The target is a DUF38 domain-containing protein from Caenorhabditis remanei.

Target sequence: MEYKEVEKAEMRRMMDSDQWKEGKRFEFSGGPQFPVSIDNLAHLDSFRVDMKTLTNADLVMIRDILLKSTNISFGDFYMIHPIRLSDASKVFGSLNSVNSIIVKHPNPMFKFKISIDRRHFYIEKVSC

Starting minibinder sequence: MSLEFIGIPFPSEKIKERRKKAILRFLSRNRKLPKDSKIKVSLSPKKAKFFPGILDLNVEIDGKLINLLAFFSEEGGNPTVKINETPLPKQ

All structures here were modeled, and the effects on binding are estimates that no experiment has tested.

The first mutant carried L69R, at a binder strand residue that lay against target M14 and Q19. It was predicted to impair binding, and the starting design remained the reference. The model could not place the mutant with confidence, perhaps because a charged arginine is poorly suited to covering a methionine.

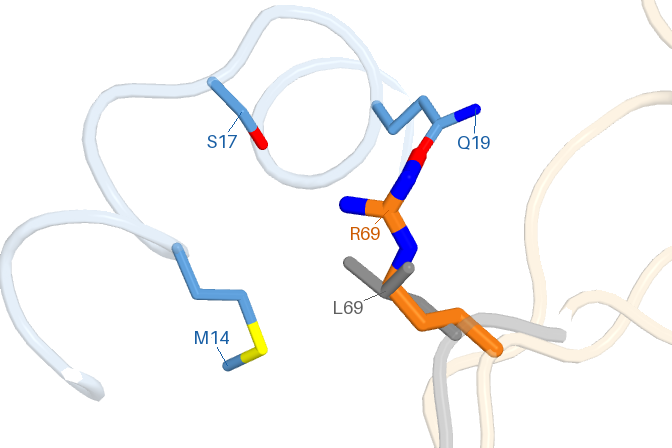
L69R near target M14, S17 and Q19, with the old side chain gray, the new one orange and target residues blue. Dashes in these pictures mark polar contacts in a single prediction; the description keeps to bonds found in a majority of the models.

E74D shortened a binder loop residue that had no lasting contact with the target. Predicted binding was essentially unchanged, and the reference stood. D74 also stayed clear of the target. Elsewhere, binder F71 gained contacts with target Y3, K4 and E5, while binder K82 lost target E7 and M11.

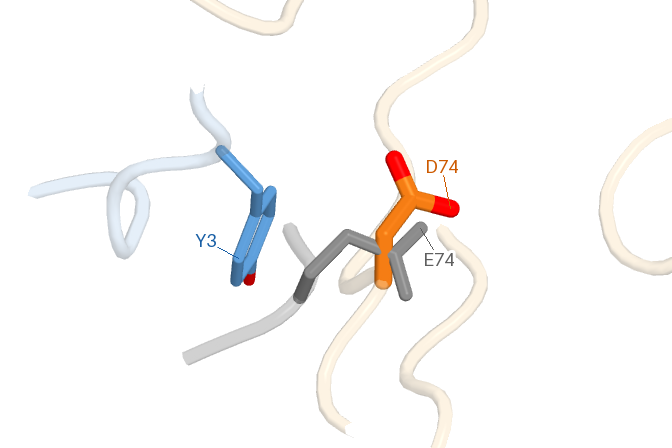
E74D with target Y3.

F26K, E85H and T86L came together. Binder F26, in the first helix, rested on target R25, F26 and E27. In the fifth strand, binder E85 made backbone hydrogen bonds with target K24 and R25 and a salt bridge to R25, while binder T86 touched target Q19, E22 and G23. By the model, this mutant was far less likely to bind, and it was dropped. No reliable pose emerged. Losing the aromatic ring or the acid could have been responsible.

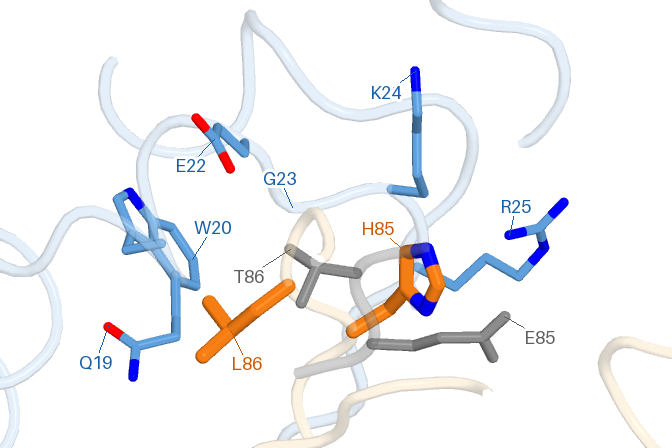
T86L and E85H, laid onto the earlier pose, with target Q19, W20 and E22 to R25.

S73K altered a binder strand residue that only grazed target Y3, and L88V a loop residue with no consistent target contact. The pair was predicted to improve binding greatly and became the reference. Binder K73 formed salt bridges with target E7 and E10, and binder K82 gained target E10 and M14. V88 stayed off the interface, so a positive charge beside the acidic target helix was the likelier cause, though neither change was tried alone.

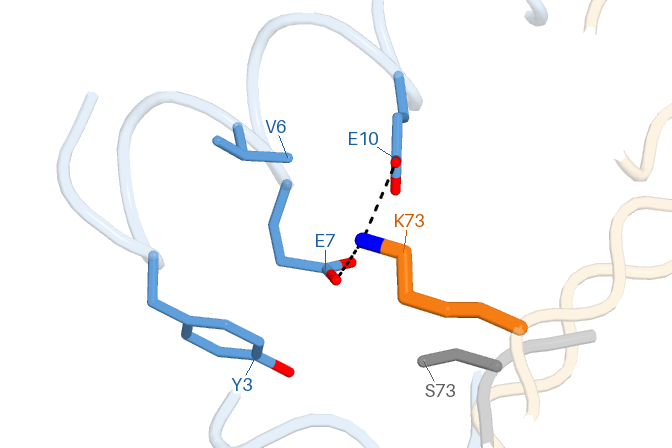
S73K with target Y3, V6, E7 and E10.

The next mutant combined D56E, K73T and V81H. Binder D56 hydrogen-bonded to target Q19, binder K73 held its new salt bridges, and binder V81 paired its backbone with target S29. The changes were predicted to impair binding severely and were discarded. H81 added a hydrogen bond to target S29, but E56 lost target Q19 and T73 merely brushed target Y3. The missing salt bridges plausibly contributed.

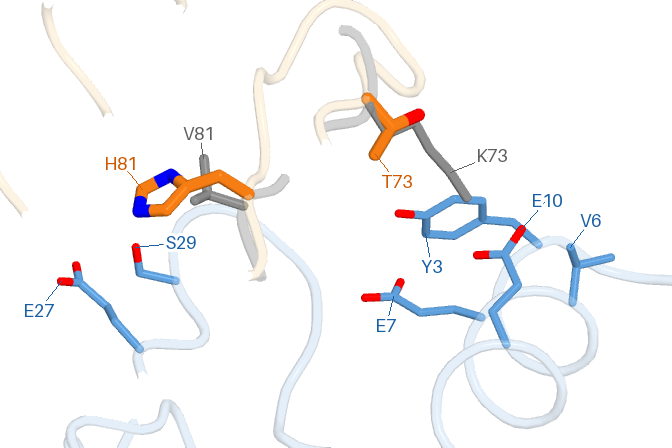
V81H and K73T with target Y3, V6, E7, E10, E27 and S29.

N84I replaced a binder strand residue that touched target W20 and hydrogen-bonded to the backbone of target Q19. The model judged this mutant more likely to bind, making it the reference. I84 nestled against target M14, Q19, W20, G23 and F26. Filling this largely hydrophobic patch apparently outweighed the lost hydrogen bond.

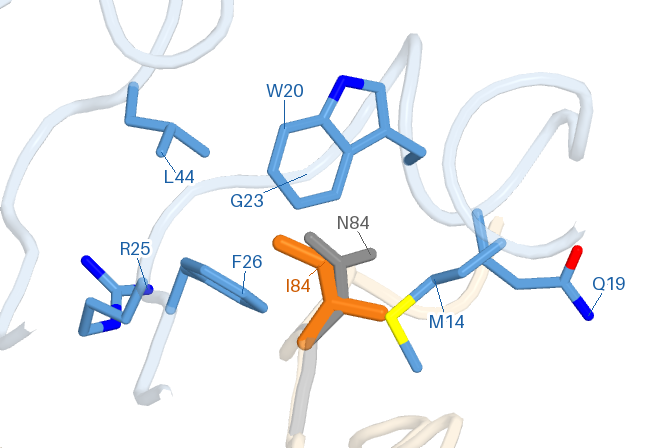
N84I with target M14, Q19, W20, G23, R25, F26 and L44.

F71S removed a binder ring that lay on target E10 and M14. It had no clear effect on predicted binding and was not kept. S71 hydrogen-bonded to target E10, which binder I54 now also touched, possibly making up for the ring.

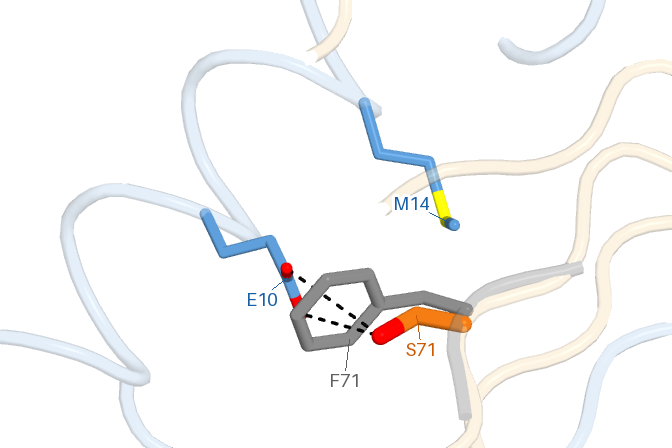
F71S with target E10 and M14.

D56S and E85D shortened the binder's partners for target Q19 and R25, respectively. Together they were predicted to impair binding sharply, so the reference stayed. Yet S56 still hydrogen-bonded to target Q19, and D85 kept both the backbone pairing and the salt bridge. These contacts did not explain the result.

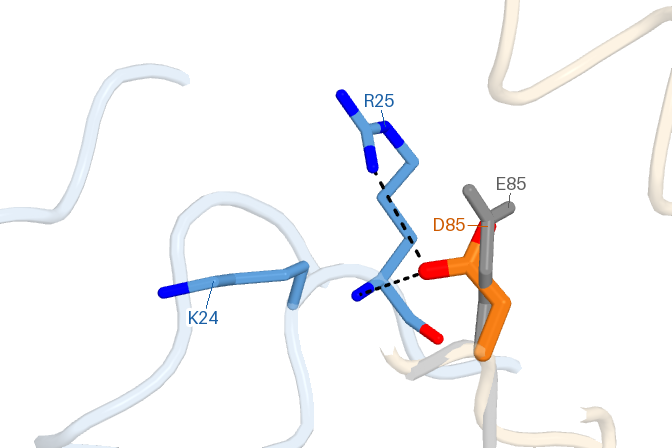
E85D with target K24 and R25.

I84L reshaped the binder side chain in the patch around target M14, W20 and F26. The mutant was about as likely to bind, by the model, and I84 was retained. L84 covered the same residues except target G23, suggesting that either branched hydrophobic side chain fits.

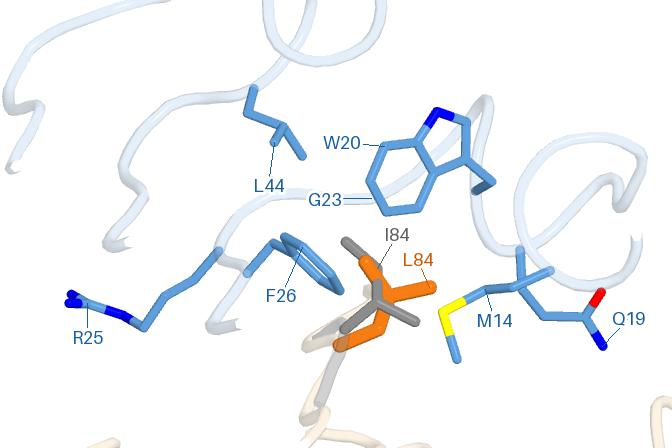
I84L with target M14, Q19, W20, G23, R25, F26 and L44.

L69W, V81Q and E85D changed binder residues that met target Q19, the backbone of target S29, and target K24 and R25, respectively. The model made binding much less likely, and the mutant was set aside. W69 spread over target M14, S17 and Q19, Q81 added a hydrogen bond to target S29, and D85 kept its salt bridge. The added contacts left the outcome unexplained, although E85D recurring in a poor mutant cast suspicion on the shorter acid.

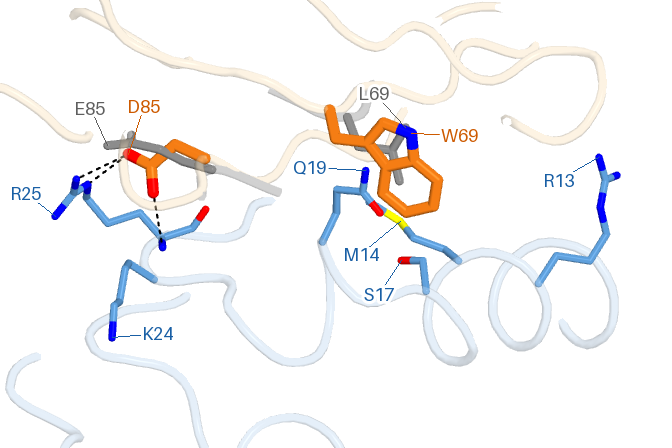
E85D and L69W with target R13, M14, S17, Q19, K24 and R25.

I83F enlarged a binder residue whose backbone paired with target E27. Predicted binding held about level, and the reference was unchanged. F83 preserved the pairing and laid its ring against target E27, so the backbone probably mattered more here than the side chain.

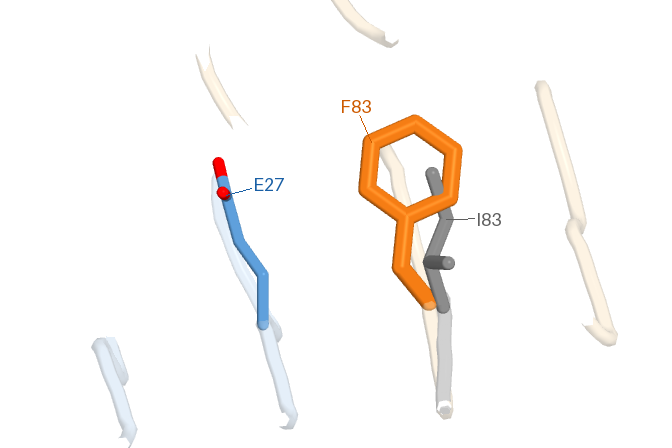
I83F with target E27.

K73P, T80I and P87K were then combined. Binder K73 bridged to target E7 and E10, binder T80 skimmed target S29 to G31, and binder P87 rested on target K24. The set was predicted to impair binding heavily and was rejected. I80 settled against target E7, F28, G30 and G31, but P73 lost contact and K87 hardly reached target K24. Losing the K73 charge was again a plausible cause, and proline may also have distorted that strand.

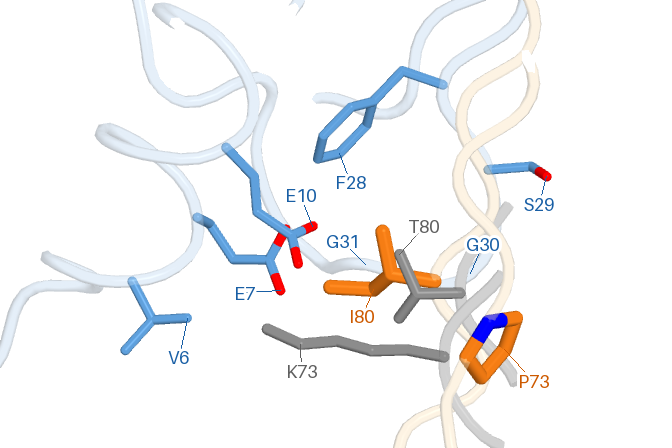
T80I and K73P with target V6, E7, E10 and F28 to G31.

L69E and V81L altered the binder residues lying on target Q19 and pairing with target S29. This mutant was far less likely to bind in the model and was not pursued. Its placement was uncertain. As with arginine, a charge at binder position 69 may have been unwelcome, though V81L could have contributed.

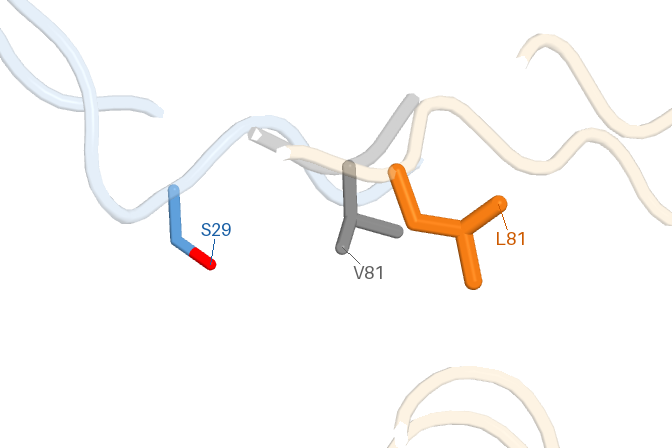
V81L with target S29.

Another mutant joined I54M, at a binder loop residue just within reach of target R13, with L69R and E85N, at the binder's contacts with target Q19 and with K24 and R25. A large impairment of binding was predicted, leaving the reference in place. The model found no dependable pose. L69R had already been unfavorable alone, and asparagine could not supply the charge that paired with target R25.

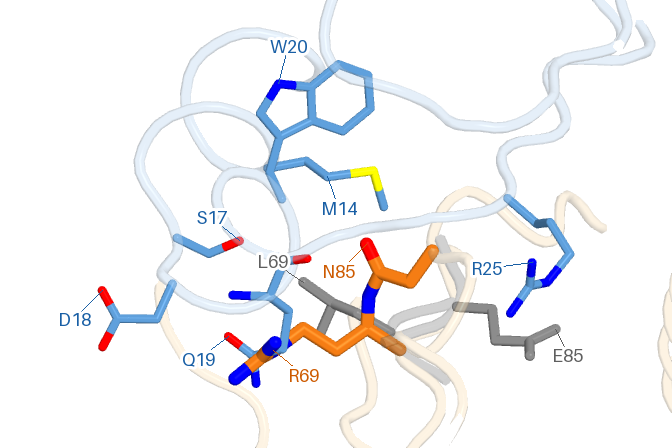
E85N and L69R, laid onto the earlier pose, with target M14, S17 to W20 and R25.

E85I changed only the binder glutamate that paired with target K24 and R25. It was predicted to impair binding drastically and was discarded. The complex could no longer be modeled confidently, which suggested that the acid facing target R25 was an anchor. The earlier aspartate mutants hinted that its length mattered too.

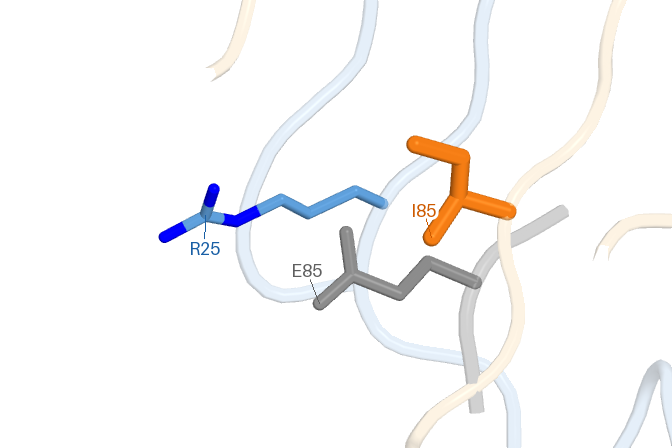
E85I with target R25.

L65E, K82A and T86S came as a set. Binder L65 had no regular target contact. Binder K82 bridged to target E7 and E10 and lay across target M11, M14 and F28, while binder T86 touched target Q19 and E22 and hydrogen-bonded to the Q19 backbone. The mutant was predicted to improve binding and became the reference. E65 stayed off the interface, A82 sat against target F26 and F28, and S86 kept only its packing on target Q19. Binder I54 gained target E10, R13 and M14, while binder K73 kept only its bridge to target E7. Alanine may have allowed a closer fit against the aromatic rings, but no change was isolated.

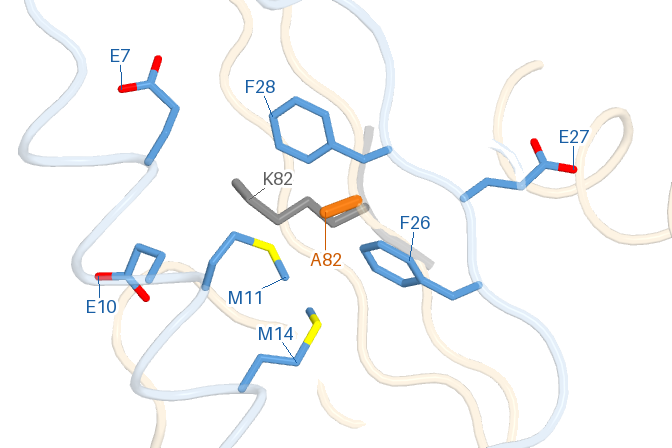
K82A with target E7, E10, M11, M14, F26, E27 and F28.

This mutant was the best design overall, carrying L65E, S73K, K82A, N84I, T86S and L88V. Its interface was modeled confidently, and it was predicted to bind far better than the starting design.

Final sequence: MSLEFIGIPFPSEKIKERRKKAILRFLSRNRKLPKDSKIKVSLSPKKAKFFPGILDLNVEIDGKEINLLAFFKEEGGNPTVAIIESPVPKQ

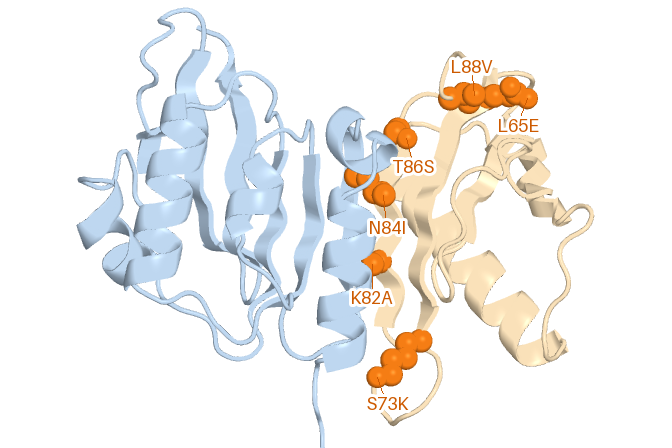
The final complex, with the target pale blue, the binder pale orange and side chains that differ from the start as orange spheres.

Against this target, the predictions favor a binder strand whose positions 81, 83 and 85 pair backbones with target S29, E27, R25 and K24. Along it, they favor glutamate at 85 for target R25, isoleucine or leucine at 84 for target M14, W20 and F26, and possibly a small residue at 82. Nearby, they favor binder K73 facing acidic target E7 and binder L69 over target M14 and Q19. Binder F26 and R29 also met the target strand throughout, with R29 bridging to target E27, but neither was tested alone. Binder positions 71, 74 and 83 tolerated the substitutions tried. The predictions argue against arginine at binder 69 and removing the acid at 85, and, on evidence from combined changes only, against shortening E85, losing K73 or enlarging V81.